# Design review: a minibinder against cytochrome c oxidase subunit 6B2

A tyrosine projects from a helix at the heart of this site, with a phenylalanine beside it and charged residues close by. The target is cytochrome c oxidase subunit 6B2 from Nematocera, and the binder is a helical miniprotein of 67 residues.

Target sequence: MGKEPTKEELEAQVPFCAPFDPRFPNTNQTKYCTQSFIDFYRCQKLRGTDYEPCYYFEKVFHNICPNSWVEKWQDQMANGTFPVKI

Starting binder: SLPSDADFERWVAEHVALYRESGGDPERLRPLVRRAWLAEGMPPEMADAGLSGEALRLFVKFLRDAA

In silico complex, binder last:
Amino acid sequence: MGKEPTKEELEAQVPFCAPFDPRFPNTNQTKYCTQSFIDFYRCQKLRGTDYEPCYYFEKVFHNICPNSWVEKWQDQMANGTFPVKI
Amino acid sequence: SLPSDADFERWVAEHVALYRESGGDPERLRPLVRRAWLAEGMPPEMADAGLSGEALRLFVKFLRDAA
Repeated sequence: MGKEPTKEELEAQVPFCAPFDPRFPNTNQTKYCTQSFIDFYRCQKLRGTDYEPCYYFEKVFHNICPNSWVEKWQDQMANGTFPVKI
Repeated sequence: SLPSDADFERWVAEHVALYRESGGDPERLRPLVRRAWLAEGMPPEMADAGLSGEALRLFVKFLRDAA
């Protein structure tokens, strides 16, 4: 119980997110991932953070974006360094 | 290039038009939106996931409020 899992063991415990398809890193999947991430925040800007339907976009980007991209972009949003003006 | 505010507004307007064509009926809206997304190159399984269950409910409410 005290041993940390290996990288391979962590990857075998892949979360419930749909796996990223690396064959299309600069294709429609990347496009839709980026669009949905940005549009979640645009929706909140227009309708407020308590507006439930904005979470449609959040469901999309959690489904199709790699987790590491989402973590990085959320940090950039919090720090004011995200490259897209919203 | 990264999507702008104008890209978002255009995307919303396009889907509001489909929402109006559907008469606000989710079951009529789903195939209209699916066809549009497939025509732009979205994989079918991705389109179906974005138009199923809870995702469809939220999307319909979003479009209704924007219409």

The structures and outcomes here all come from prediction, and none from an assay. Each step edits the incumbent, the best design so far, and is judged against it. An edit is carried forward only if it comes out ahead.

## Helices 1 and 4 across the central patch

The first step, K61V, makes predicted binding weaker. In binder helix 4, lysine and valine both rest against target P53, so the contacts do not explain the difference. Valine branches close to the backbone and generally suits a helix less well, which may be the cost.

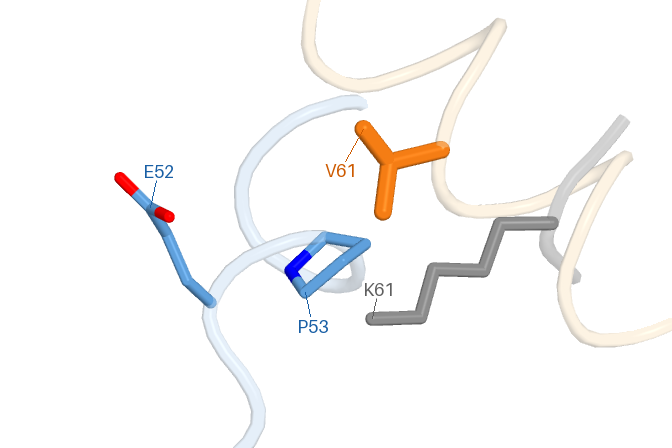
K61V near target E52 and P53, with the old side chain in gray, the new one in orange and target residues in blue. The close-ups each come from a single predicted structure, whose polar contacts are dashed; only those that persist from model to model count as bonds in the text.

With F8L, the design is expected to be a far weaker binder. Binder F8 reaches from helix 1 into a patch formed by target D39, R42, C43, L46 and F57, whereas the leucine variant cannot be placed reliably on the target. Leucine is also hydrophobic, so the patch probably needs the size and flat face of the ring.

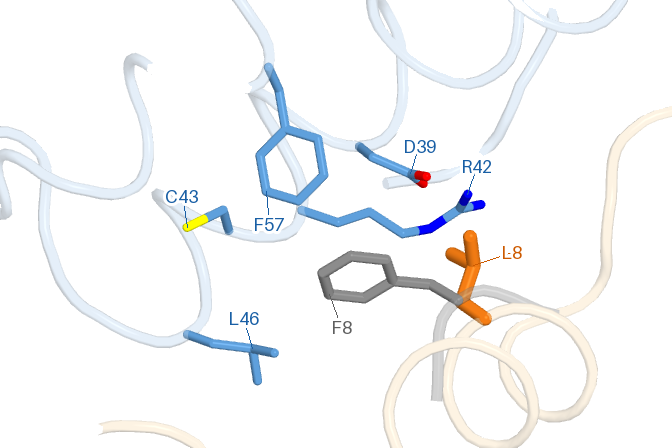
F8L laid onto the earlier design's pose, with target D39, R42, C43, L46 and F57.

D5P is predicted to boost binding greatly, and this variant becomes the incumbent. At the start of binder helix 1, the aspartate forms a salt bridge with target R42. Proline gives up the charge pair but still lies against R42, and elsewhere binder E40 gains a backbone hydrogen bond to target Y32. Proline often fits well in a helix's first turn, so a stiffer backbone may be worth more here than the salt bridge.

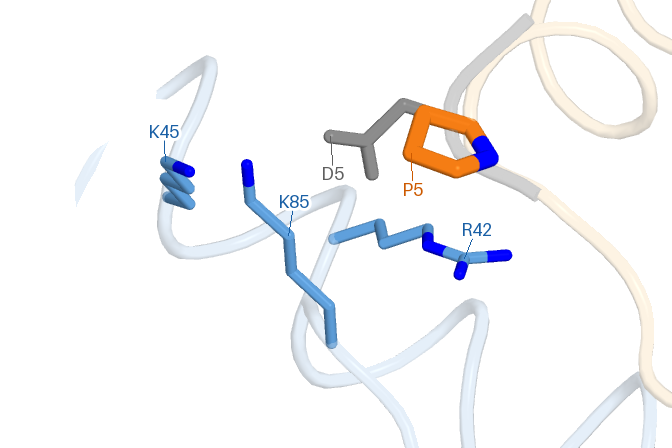
D5P with target R42, K45 and K85.

F59L leaves predicted binding about the same, so the incumbent keeps F59. Leucine at this helix 4 position still meets target Y56, although the backbone hydrogen bond from binder G50 to that tyrosine disappears. An aromatic ring seems dispensable for this contact.

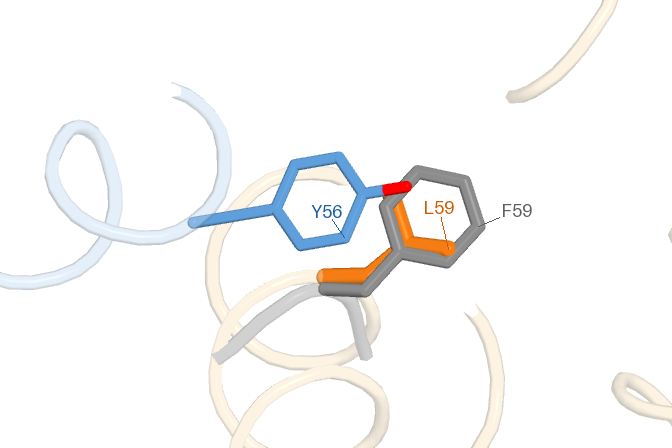
F59L beside target Y56.

F59Y, at the same position, comes out far behind in the prediction. Where phenylalanine sits against target Y56, tyrosine leaves the complex without a dependable model. Since leucine is tolerated, the likely trouble is the added hydroxyl, which lengthens the side chain and may put a polar group where it has no partner.

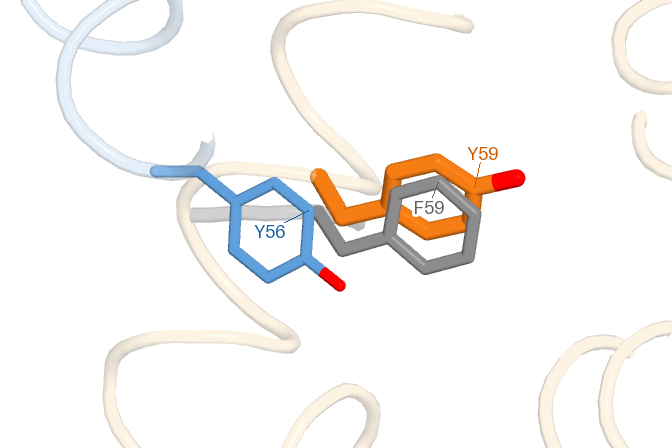
F59Y beside target Y56.

W11V yields a much poorer predicted binder. The tryptophan in binder helix 1 leans on target F57, which binder F8 and F62 also touch. The valine variant's placement is uncertain, but so short a side chain would plausibly leave a gap in this aromatic cluster.

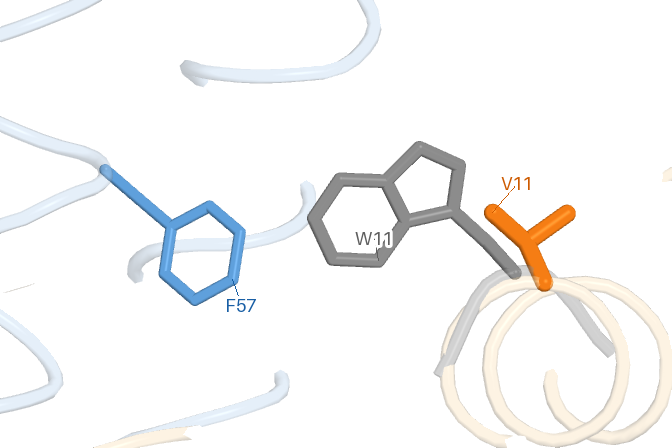
W11V laid onto the earlier design's pose, with target F57.

Predicted binding is weaker with A55G. The alanine in binder helix 4 sits against target Y56, while glycine only grazes Y56 and K59. Removing the methyl group probably costs some packing, and glycine's flexibility may also loosen the helix.

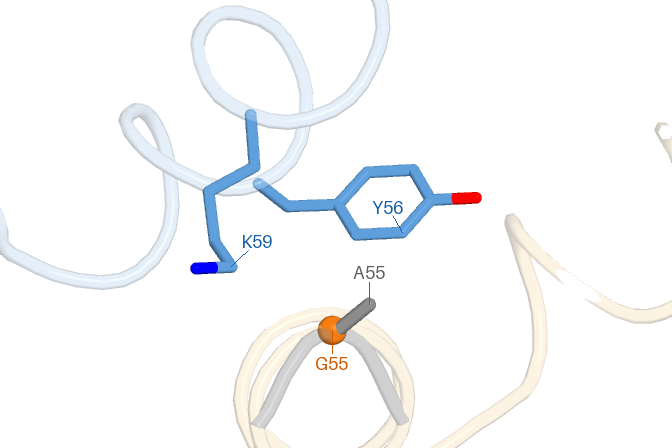
A55G with target Y56 and K59.

F8Q is predicted to diminish binding sharply. In the incumbent, the binder's ring contacts target D39, R42, C43 and F57, and with glutamine no trustworthy arrangement emerges. A polar replacement and a smaller hydrophobic one both fare badly, which suggests that this position needs shape as well as nonpolar surface.

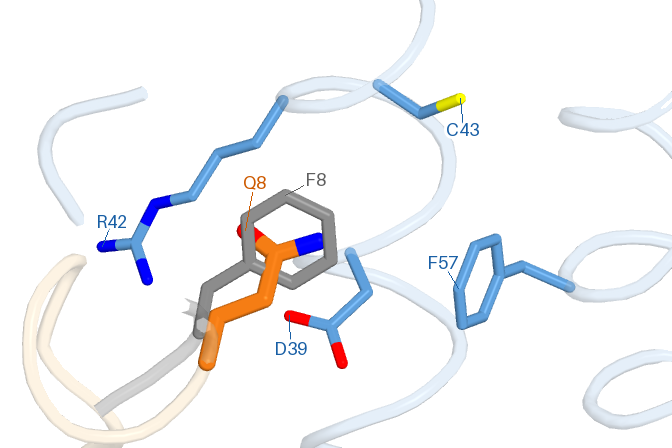
F8Q with target D39, R42, C43 and F57.

L58H also falls far behind in the prediction. From binder helix 4, the leucine nestles among target E52, P53, Y56 and K59, while the histidine variant has no convincing bound position. Glutamate and lysine have hydrocarbon stems beneath their charged tips, and a leucine may fit these better than a flat, polar ring does.

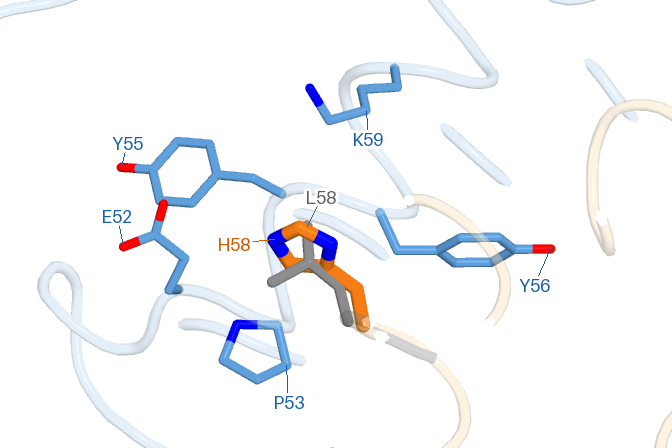
L58H with target E52, P53, Y55, Y56 and K59.

## The binder's loops

P3W is expected to make a much weaker binder. In the binder's N-terminal loop, tryptophan keeps the proline's contacts with target Q35 and I38, along with the backbone hydrogen bond to R42. The contacts therefore leave the drop unexplained. Proline's restraint on the loop may matter, or the large indole may be awkward to accommodate.

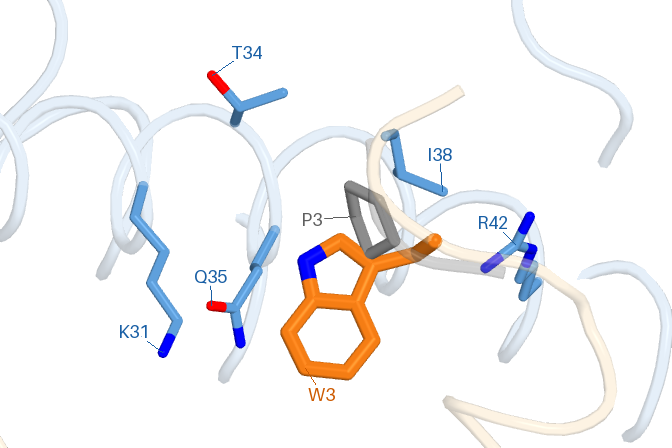
P3W with target K31, T34, Q35, I38 and R42.

With M42W, predicted binding is far weaker. This position, in the loop between binder helices 2 and 3, touches target Y32 before and after the edit, but binder M46 loses its own contact with that tyrosine. A rigid indole may crowd a surface that flexible methionines can share.

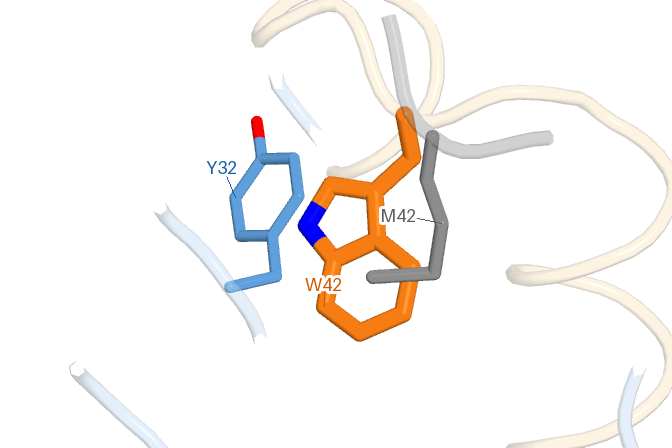
M42W beside target Y32.

The neighboring edit P43N gives a poorer predicted binder. Neither side chain makes a consistent contact with the target, yet the backbone hydrogen bond between binder G50 and target Y56 is lost. The effect is presumably indirect, with proline helping to shape the loop that leads into helix 3.

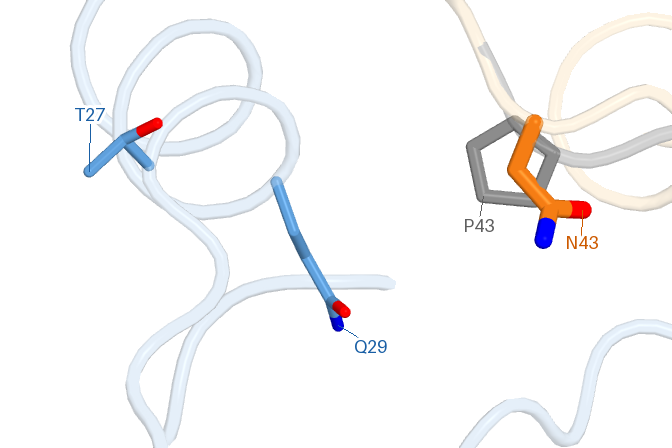
P43N with target T27 and Q29.

## Helices 2 to 4 and the target's tyrosines

D65N is predicted to diminish binding greatly. Near the end of binder helix 4, asparagine retains the hydrogen bond to target Y51 but no longer packs against it. Binder F62 picks up target P53, and binder E54 is no longer close to the like-charged target E52, though these changes evidently do not compensate. As the old and new side chains are similar in size, the lost negative charge is a plausible cause, alongside the looser fit at Y51.

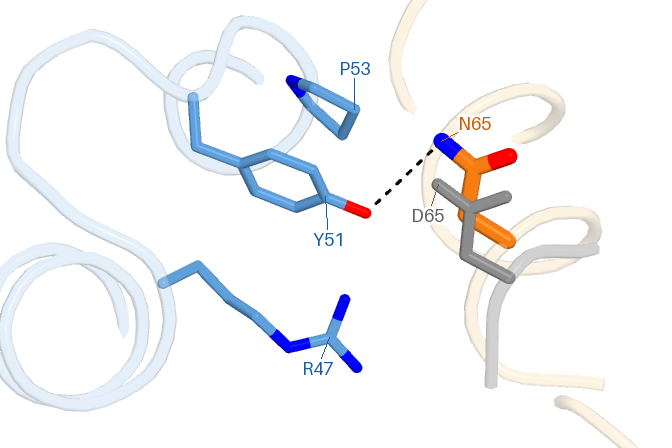
D65N with target R47, Y51 and P53.

L58A produces a far poorer predicted binder. The leucine's fit against target E52, P53, Y56 and K59 gives way to a complex too uncertain to interpret. Alanine is probably too small to fill the space. Taken with the histidine result, this points to a need for both bulk and nonpolar character.

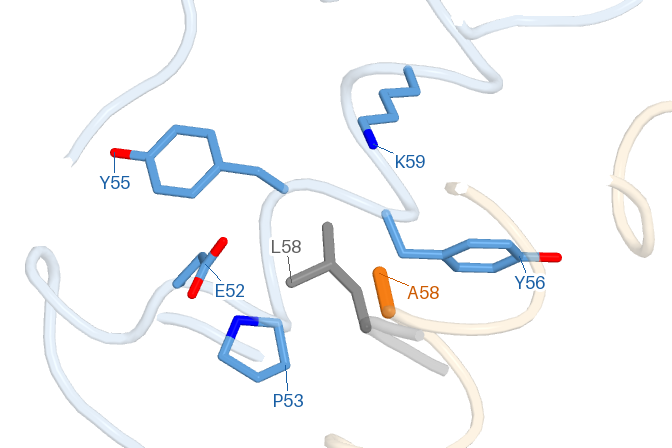
L58A with target E52, P53, Y55, Y56 and K59.

M46Q comes out behind in the prediction. The methionine in binder helix 3 spans target Q29, Y32 and I64, of which glutamine keeps only I64. Binder E45 gains a contact with target F16, while binder G50 loses its backbone hydrogen bond to target Y56. Glutamine has a similar reach to methionine, so its polar amide is the likely mismatch with this surface.

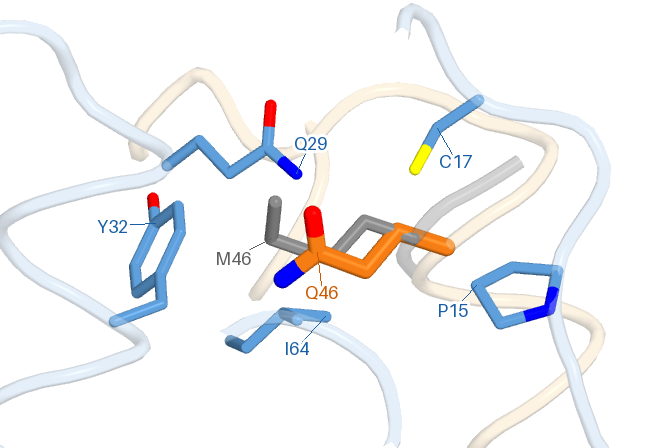
M46Q with target P15, C17, Q29, Y32 and I64.

Predicted binding is much weaker after K61Y. In this incumbent, binder K61 forms a salt bridge with target E52 as well as touching P53. Tyrosine keeps only the P53 contact, and the bond from binder G50 to target Y56 goes too. The lost charge could contribute, but valine also does worse in a design that lacks this salt bridge, so side-chain shape may matter more.

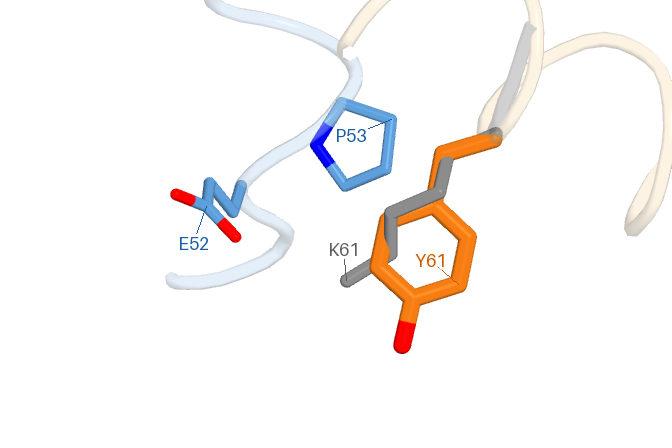
K61Y with target E52 and P53.

A55E finishes roughly level in the prediction and is not kept. Glutamate stays against target Y56, reaches K59 and forms a hydrogen bond with N63, while the backbone bond from binder G50 to Y56 drops out. Gains and losses may cancel. Read alongside the glycine result, this suggests that the position benefits from a side chain, but that a methyl group is enough.

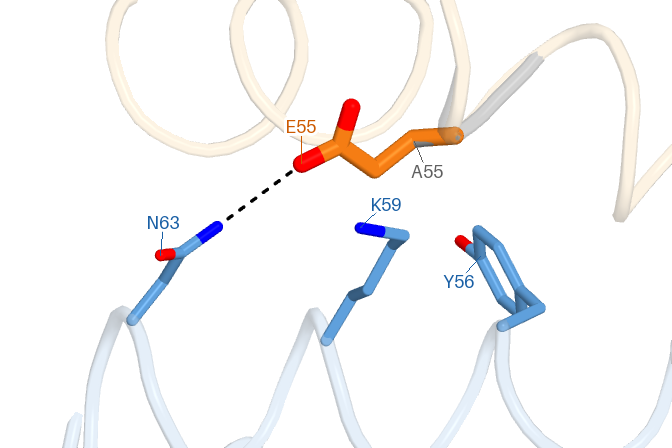
A55E with the old binder laid onto the new pose, showing target Y56, K59 and N63.

W37R is expected to make a stronger binder, and it joins D5P in the incumbent. The tryptophan in binder helix 2 only brushes target Y56, whereas arginine forms a hydrogen bond with it. Nearby contacts shift as well: binder P43 meets target N28, binder E45 meets target F24, binder A55 moves from target Y56 to K59, and binder G50 loses its bond to Y56. A long, flexible hydrogen-bond donor seems to suit this side of the tyrosine, though the wider rearrangement may supply part of the gain.

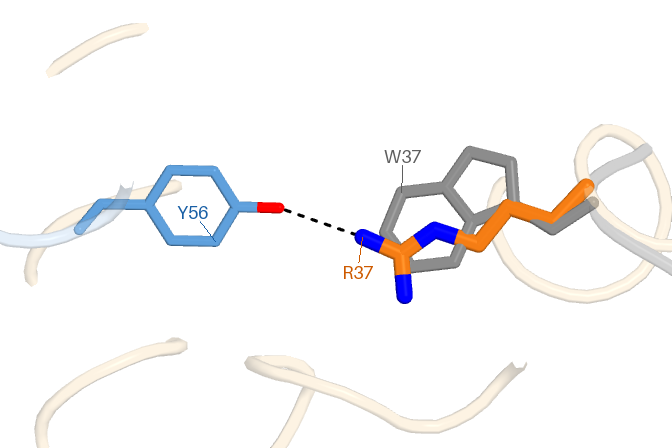
W37R beside target Y56.

K61A makes little difference to predicted binding, and the incumbent stands. Binder K61 now touches target P53 without the salt bridge, and alanine preserves that contact. In this design, then, the charge appears unnecessary. Valine and tyrosine may suffer from their branching or bulk where the small, helix-friendly alanine does not, although each is compared with a different incumbent.

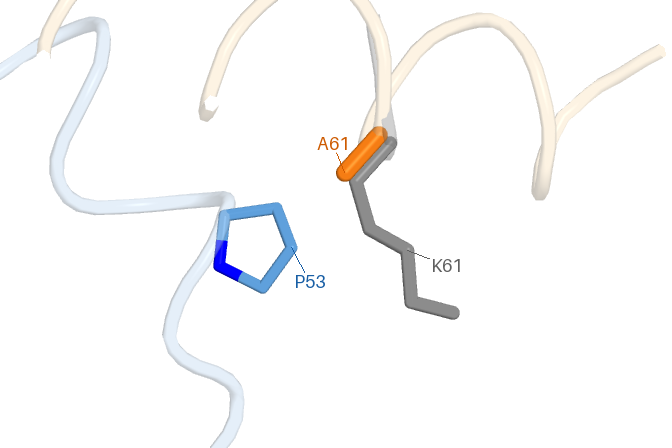
K61A beside target P53.

## The interface as a whole

The best design overall is D5P+W37R, whose predicted binding is far stronger than that of the start. Its interface is modelled with confidence.

Final binder: SLPSPADFERWVAEHVALYRESGGDPERLRPLVRRARLAEGMPPEMADAGLSGEALRLFVKFLRDAA

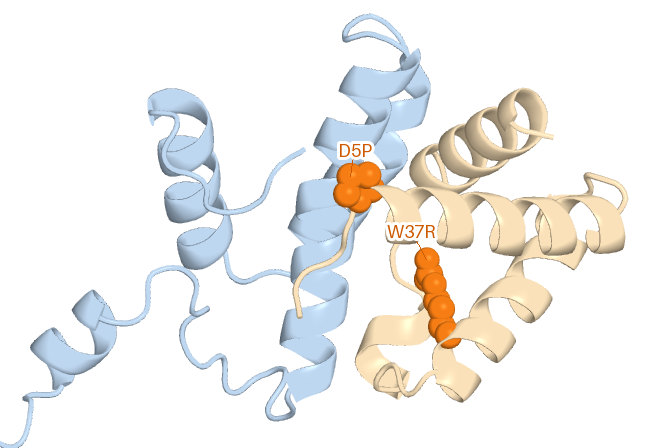
The final complex, with the target in pale blue, the binder in pale orange and the side chains changed by D5P+W37R as orange spheres.

The predictions favor a binder built around closely fitted hydrophobic side chains. Helix 1 needs large aromatics, with F8 between target R42 and F57 and W11 against F57. Helix 4 needs a substantial aliphatic residue, L58, beside target P53 and Y56. Binder position 59 accepts phenylalanine or leucine against target Y56, and flexible methionines at positions 42 and 46 suit the surface around target Y32.

Around this core, the predictions favor arginine at binder position 37 for a hydrogen bond to target Y56, and aspartate at position 65 against target Y51. Proline is preferred at binder positions 3, 5 and 43, probably for its hold on the backbone. There is some freedom at position 55, which takes alanine or glutamate, and at position 61, which takes lysine or alanine.

The edits to avoid, as modelled, are those that shrink binder F8, W11 or L58, add polarity at positions 8, 46, 58 or 59, or put large aromatics at positions 3, 42 or 61. Glycine at 55, valine at 61 and asparagine at 65 are also disfavored. A particular salt bridge or hydrogen bond need not always be preserved, since the best predicted binder does without both the link from binder D5 to target R42 and the one from binder G50 to target Y56.